A glutamate on a strand of the mRNA-degrading endonuclease RelE, from an Actinomycetes RelBE toxin-antitoxin system, places a negative charge among valines and a leucine. This patch is the target site for a 126-residue nanobody. All structures and binding outcomes here come from a model, and none has been measured.

Target sequence: MSESRTSGPYRVVLSSAAVRSLHKVPPRIAEALVTFAFVALADNPQRRGKRLVAEFAGLWSARRGDYRIIYEIDDEVRVVGIVRVAHRSEAYRAP

Starting nanobody: QVQLQESGGGLVQAGGSLRLSCAASERISSFGAMGWFRQGPGKEREFAAAIRSSDGGTYYADSVKGRFTISRDNDKNTVYLQMNSLKPDDTAVYYCAASKLKYGIVTENPEDWRYWGQGTQVTVSS

Numbering runs sequentially along each chain rather than by an antibody scheme. The glutamate is Glu72, and the target's strands also supply Arg11, Val13, Asp74, Val79 and Val83, while Ser15, Leu59, Glu76 and Val77 lie in loops. Substitutions are always in the nanobody, in CDR3 unless noted. Each trial is compared with the parent, the best design up to that point.

Trial 1, K100R/N109D, replaces Lys100, which rests against target Asp74, and Asn109, which rests against target Arg11. The pair is predicted to be strongly deleterious, and no reliable binding mode emerges. Both new charges look complementary to their neighbors, so the contacts do not explain the loss.

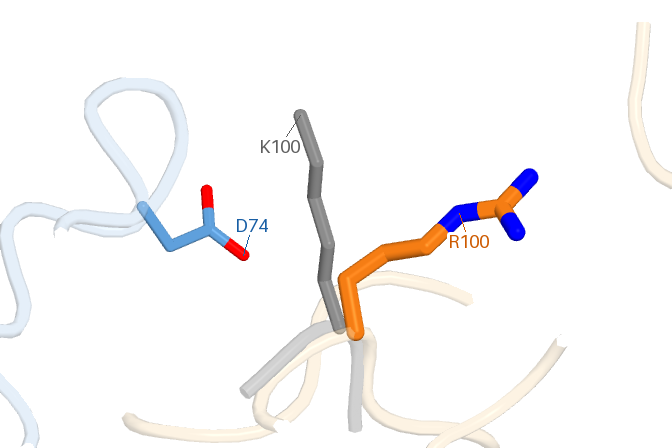
K100R beside target Asp74, with the old side chain in gray, the new one in orange and the target in blue. These views use one predicted model apiece and draw its polar contacts as dashes; the text follows the consensus of the predictions, so the two can differ.

Trial 2 is K102Y/Y103T. Lys102 and Tyr103 each make a backbone hydrogen bond with target Glu72, and Tyr103 also lies against Leu59 and Val83. The variant scores below the parent, with an uncertain placement. Threonine probably covers less of this hydrophobic patch than a ring does, though the new tyrosine may also contribute.

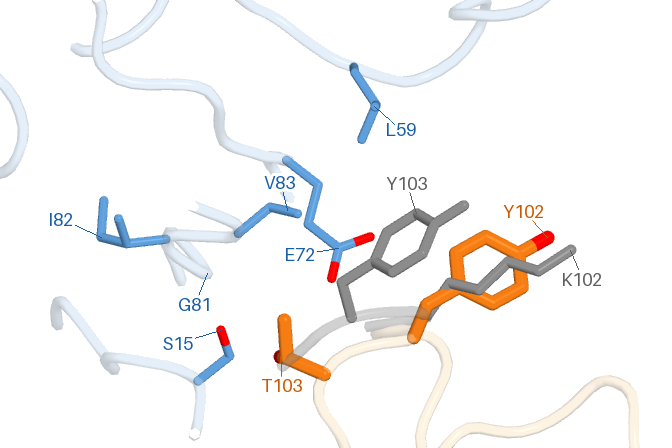
K102Y/Y103T with target Ser15, Leu59, Glu72 and Val83.

In trial 3, L101I/R114E, the old leucine contacts target Glu72 and Val79, and the old arginine forms salt bridges with Asp74 and Glu76. A much weaker binder is expected. The model cannot dock it convincingly, plausibly because Glu114 brings a negative charge toward two carboxylates.

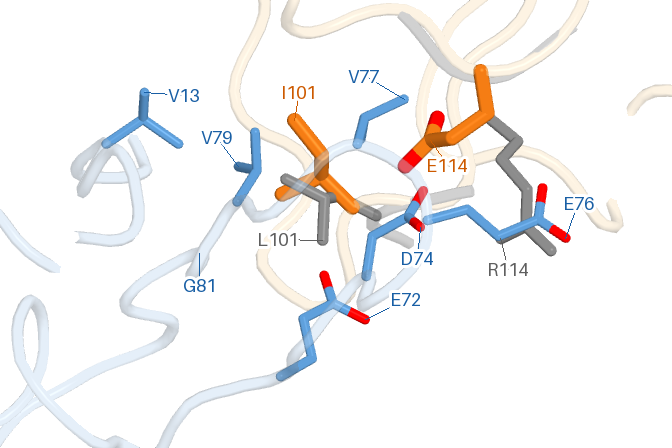
L101I/R114E superimposed on the parent's pose, with target Glu72, Asp74, Glu76 and Val79.

Trial 4, K102L/R114A, changes the lysine whose backbone bonds to target Glu72 and the arginine that pairs with Asp74 and Glu76. This is computed to be highly unfavorable, leaving the binding mode unresolved. Leucine can still make a backbone hydrogen bond, whereas alanine cannot make a salt bridge, so position 114 is the likelier cause.

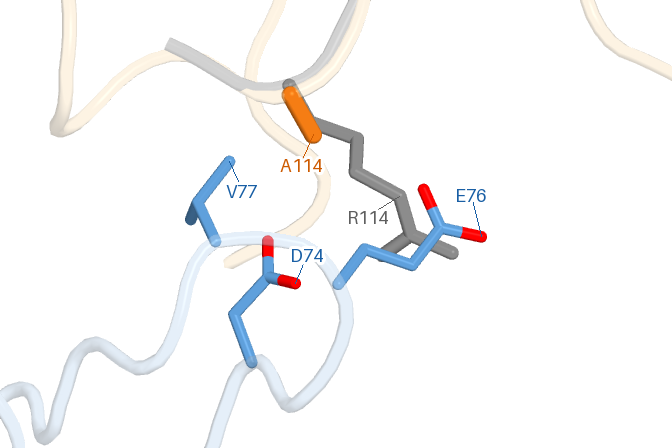
R114A near target Asp74, Glu76 and Val77.

Trial 5 makes L101E/I105T, where Leu101 meets target Glu72 and Val79 and Ile105 meets Val13 and Ser15. The substitutions are predicted to destabilize the complex severely, and its geometry is in doubt. Both add polarity against valines, and Glu101 may also repel Glu72.

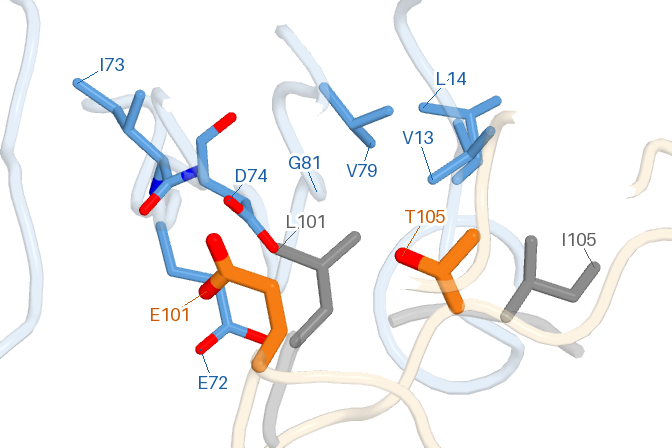
L101E/I105T overlaid on the parent's pose, with target Val13, Glu72, Asp74 and Val79.

Trial 6, K100R/N109S, returns to the lysine at target Asp74 and the asparagine at Arg11. It scores below the parent and yields no dependable structure. Arg100 is shared with trial 1, which suggests that its bulky guanidinium group fits poorly, but it is not tested alone.

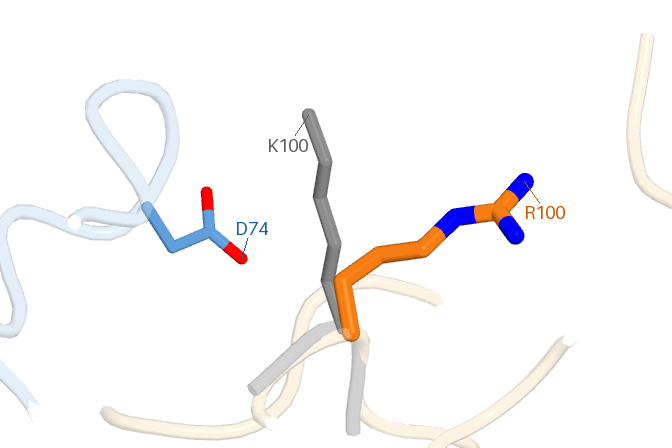
K100R next to target Asp74.

Trial 7 is G104Y/R114K. Gly104 only grazes target Ser15, while Arg114 bridges to Asp74 and Glu76. The outcome is predicted to be very deleterious, with no settled orientation. Lysine keeps the charge but offers fewer hydrogen-bond donors, and tyrosine may crowd a spot where the loop needs glycine.

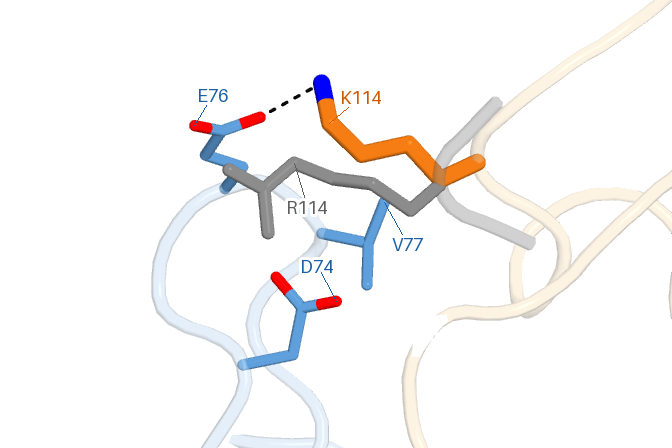
R114K facing target Asp74, Glu76 and Val77.

L101I/G104P, in trial 8, alters the leucine against target Glu72 and Val79 and the glycine near Ser15. The variant scores far below the parent and cannot be placed with confidence. Isoleucine branches closer to the backbone and proline restricts it, so either might distort the segment that bonds to Glu72.

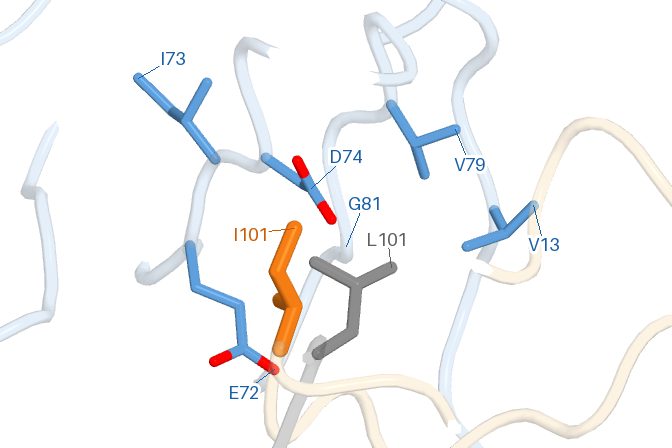
L101I on the parent's pose, among target Val13, Glu72, Asp74 and Val79.

Trial 9, K102S/I105L, involves Lys102, with its backbone bond to target Glu72, and Ile105, which lies on Val13 and Ser15. The complex is predicted to be greatly destabilized, and its arrangement is unclear. The contacts offer no obvious cause, although the shape of isoleucine or the charge of lysine could matter.

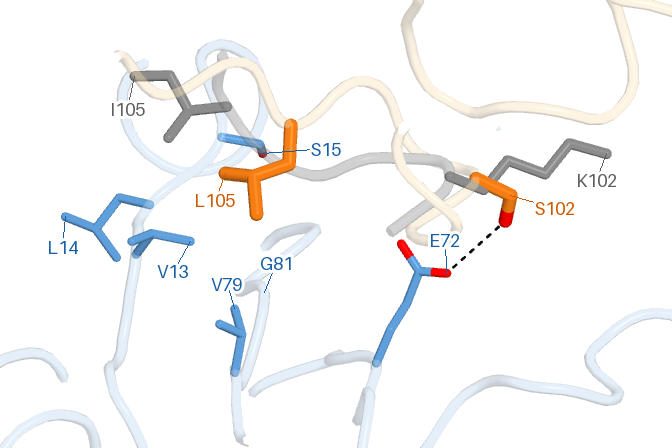
K102S/I105L with target Val13, Ser15, Glu72 and Val79.

Trial 10 is K100G/D112V. Lys100 contacts target Asp74, and Asp112 forms a salt bridge with Arg11 and touches Val79. The variant is expected to be a much stronger binder and becomes the parent. Gly100 only brushes Asp74, Val112 keeps the Val79 contact without the salt bridge, and the nanobody's Arg114 loses its bridge to Glu76. A gain despite these losses may reflect relieved crowding or greater backbone freedom at position 100, or a better nonpolar match at 112.

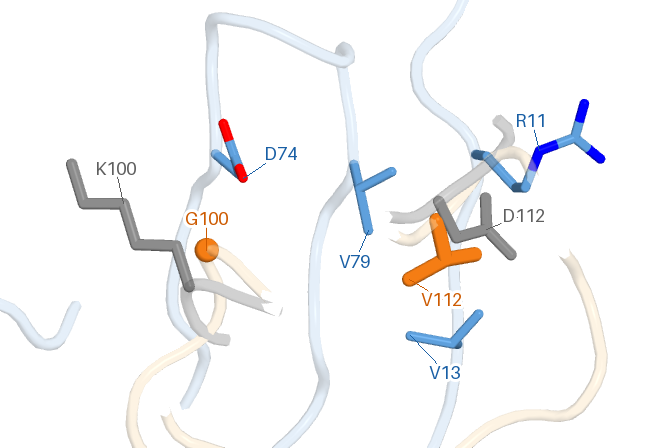
K100G/D112V with target Arg11, Val13, Asp74 and Val79.

Trial 11 adds Y103K/R114L to this parent. Tyr103 covers target Leu59, Glu72 and Val83, and Arg114 now pairs with Asp74 while touching Glu76 and Val77. The combination is computed to be very unfavorable, and no trustworthy complex results. It probably gives up both aromatic packing and a salt bridge, which a lysine near Glu72 does not appear to repay.

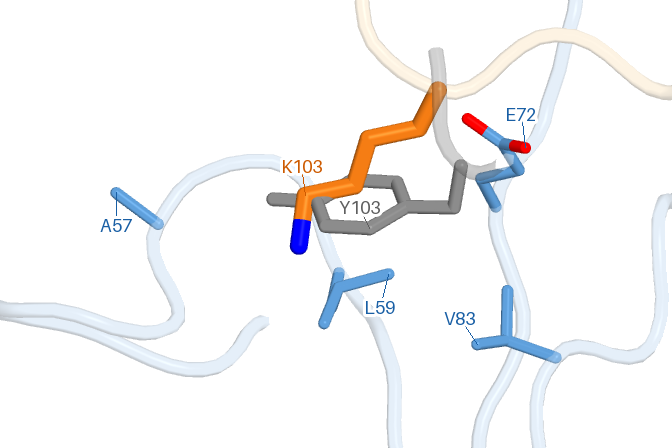
Y103K superimposed on the parent's pose, with target Ala57, Leu59, Glu72 and Val83.

In trial 12, G100R/L101S replaces the glycine that skims target Asp74 and the leucine on Glu72 and Val79. A far weaker binder is predicted, with an ill-defined interface. Bulk returns to position 100 while hydrophobic surface leaves 101, and either could account for this.

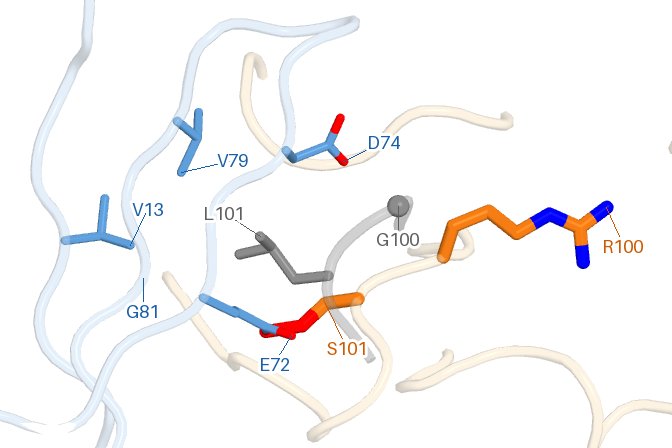
G100R/L101S near target Val13, Glu72, Asp74 and Val79.

Trial 13, G100N/Y103N, changes the same glycine by target Asp74 and the tyrosine over Leu59, Glu72 and Val83. It is predicted to be deleterious. Asn100 makes only glancing contact with Glu72 and Asp74. Asn103 keeps the backbone bond and the Val83 contact and adds a hydrogen bond to Glu72, but no longer reaches Leu59. The extra polar bond may be worth less than the ring's coverage, though Asn100 could share the cost.

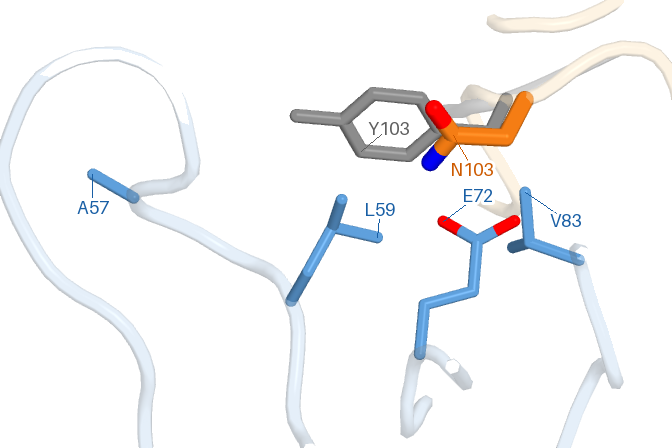
Y103N with target Ala57, Leu59, Glu72 and Val83.

Trial 14 makes E111R/V112D. In the parent, Glu111 forms a salt bridge with target Arg11, and Val112 touches Val79. The variant scores above the parent and takes its place. The restored Asp112 pairs with Arg11 and still meets Val79, while Arg111 lies against Arg11 despite their like charges. Arginines can stack, and the nearby aspartate may offset the repulsion, but neither substitution is isolated. Since Asp112 is back and the design is better still, the earlier gain probably owes much to Gly100.

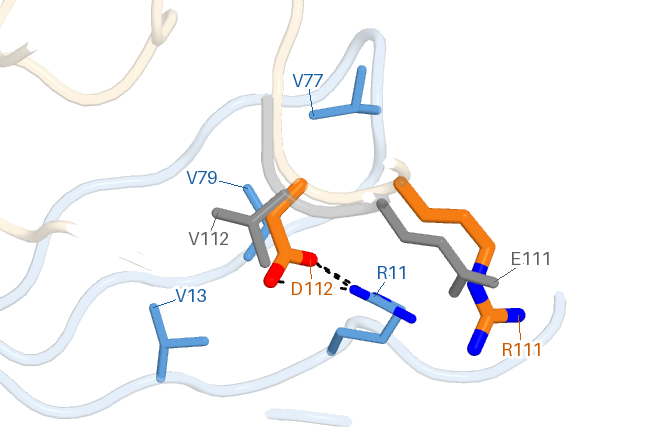
E111R/V112D with target Arg11, Val13, Val77 and Val79.

Trial 15, R111V/R114N, removes the arginine alongside target Arg11 and the one that bridges to Asp74 and touches Glu76 and Val77. This is predicted to destabilize the complex markedly, and the model finds no consistent fit. Short, neutral Asn114 probably cannot serve the acidic patch, and the effect of Val111 is not separable.

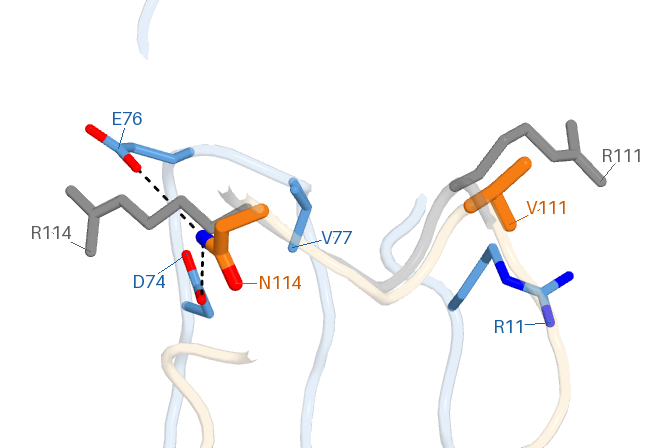
R111V/R114N with target Arg11, Asp74, Glu76 and Val77.

Trial 16 is L101I/D112Y. Leu101 sits on target Glu72 and Val79, and Asp112 pairs with Arg11 beside Val79. The variant scores far below the parent, without a credible binding mode. Loss of the salt bridge is an incomplete explanation, since Val112 lacked it too. Tyrosine may be too large, and Ile101 again accompanies a large predicted loss.

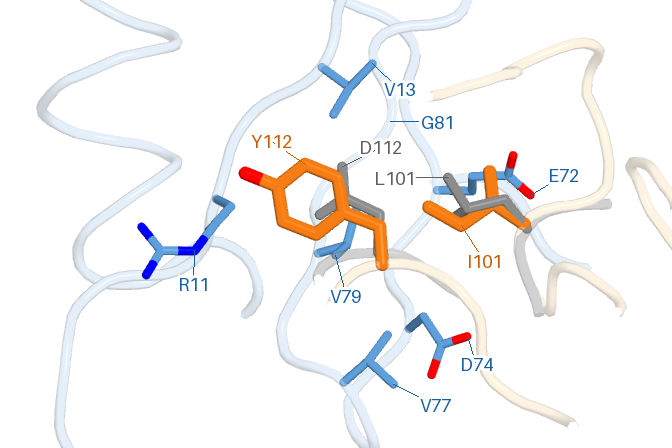
L101I/D112Y near target Arg11, Glu72, Asp74 and Val79.

Trial 17, G57S/N109S, combines a CDR2 glycine that has no persistent target contact with the asparagine on target Arg11. The pair is predicted to be about neutral, and the parent is kept. Ser57 also makes no lasting contact, and Ser109 only brushes Arg11. The asparagine contact therefore seems dispensable, which points toward Arg100 as the problem in trial 6, although the background differs.

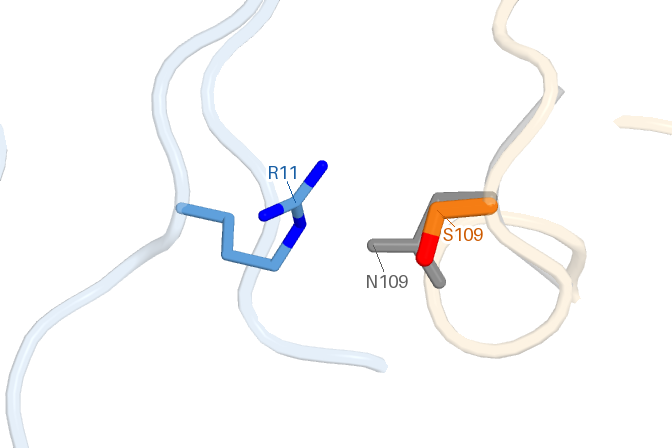
N109S beside target Arg11.

In trial 18, N109F/R111N replaces two residues that both lie against target Arg11. The result is computed to be unfavorable. Phe109 keeps contact with Arg11, but Asn111 leaves it and just grazes Val77, and the nanobody's Arg114 loses its own Val77 contact. Removing the like-charge pair brings no net benefit here, perhaps because the long Arg111 supplies useful packing or because phenylalanine shifts the loop.

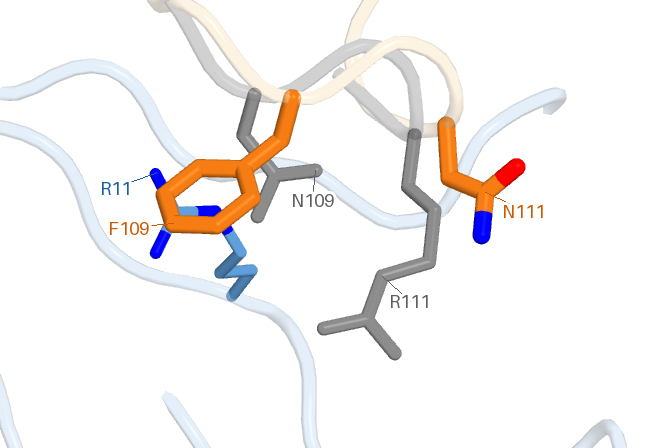
N109F/R111N around target Arg11.

Trial 19 is T107D/R114N. Thr107 rests on target Val13, and Arg114 engages Asp74, Glu76 and Val77. The variant is expected to be a much weaker binder, and its position on the target is uncertain. A carboxylate against valine and the loss of the charge partner for Asp74 are both plausible causes.

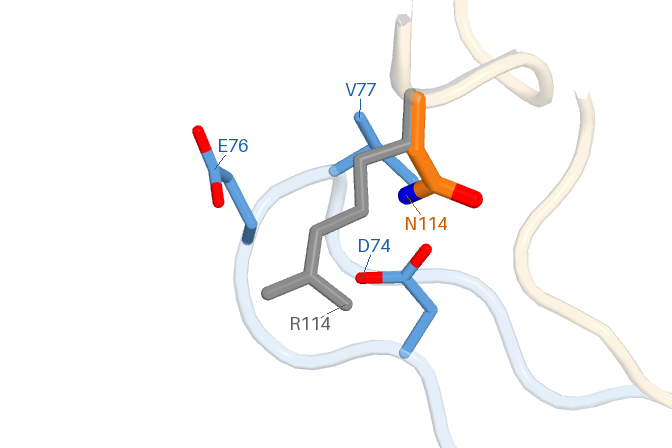
R114N overlaid on the parent's pose, with target Asp74, Glu76 and Val77.

The best design overall comes from trial 14 and differs from the start by K100G/E111R. It is predicted to bind far more strongly than the starting nanobody, with a confidently modelled interface in which Ile105 also reaches target Gly81 and Ile82.

Final nanobody: QVQLQESGGGLVQAGGSLRLSCAASERISSFGAMGWFRQGPGKEREFAAAIRSSDGGTYYADSVKGRFTISRDNDKNTVYLQMNSLKPDDTAVYYCAASGLKYGIVTENPRDWRYWGQGTQVTVSS

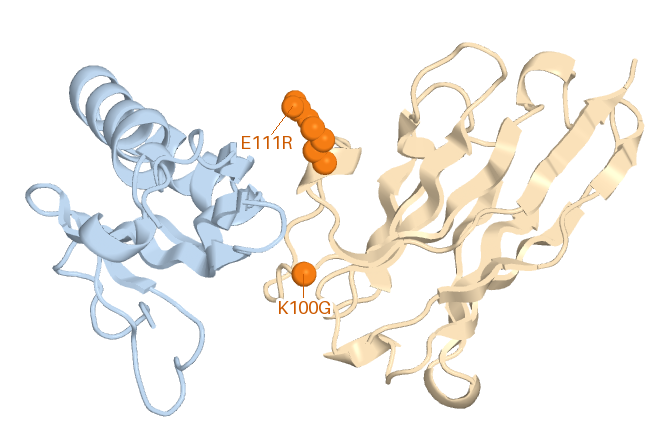
The whole final complex, with the target in pale blue, the nanobody in pale orange and the side chains that differ from the start as orange spheres.

The predictions favor a CDR3 that makes backbone hydrogen bonds from positions 102 and 103 to target Glu72 and covers the surrounding nonpolar surface. That means leucine at 101 on Val79, tyrosine at 103 over Leu59 and Val83, and isoleucine at 105 and threonine at 107 on Val13. Lysine at 102 and glycine at 100 and 104 complete the preferred segment. On the charged flanks, the model favors arginine at 114 for target Asp74, and aspartate at 112 together with arginine at 111 around target Arg11. Valine at 112 and serine at 109 appear tolerable.

The predictions argue against replacing Arg114 or Leu101, even with lysine or isoleucine respectively, since every variant that does so is computed to be far worse. They also disfavor arginine at 100, a nonaromatic residue at 103, tyrosine or proline at 104, and acidic side chains at 101 or 107. Every trial changes two positions, so these preferences for individual residues remain inferences.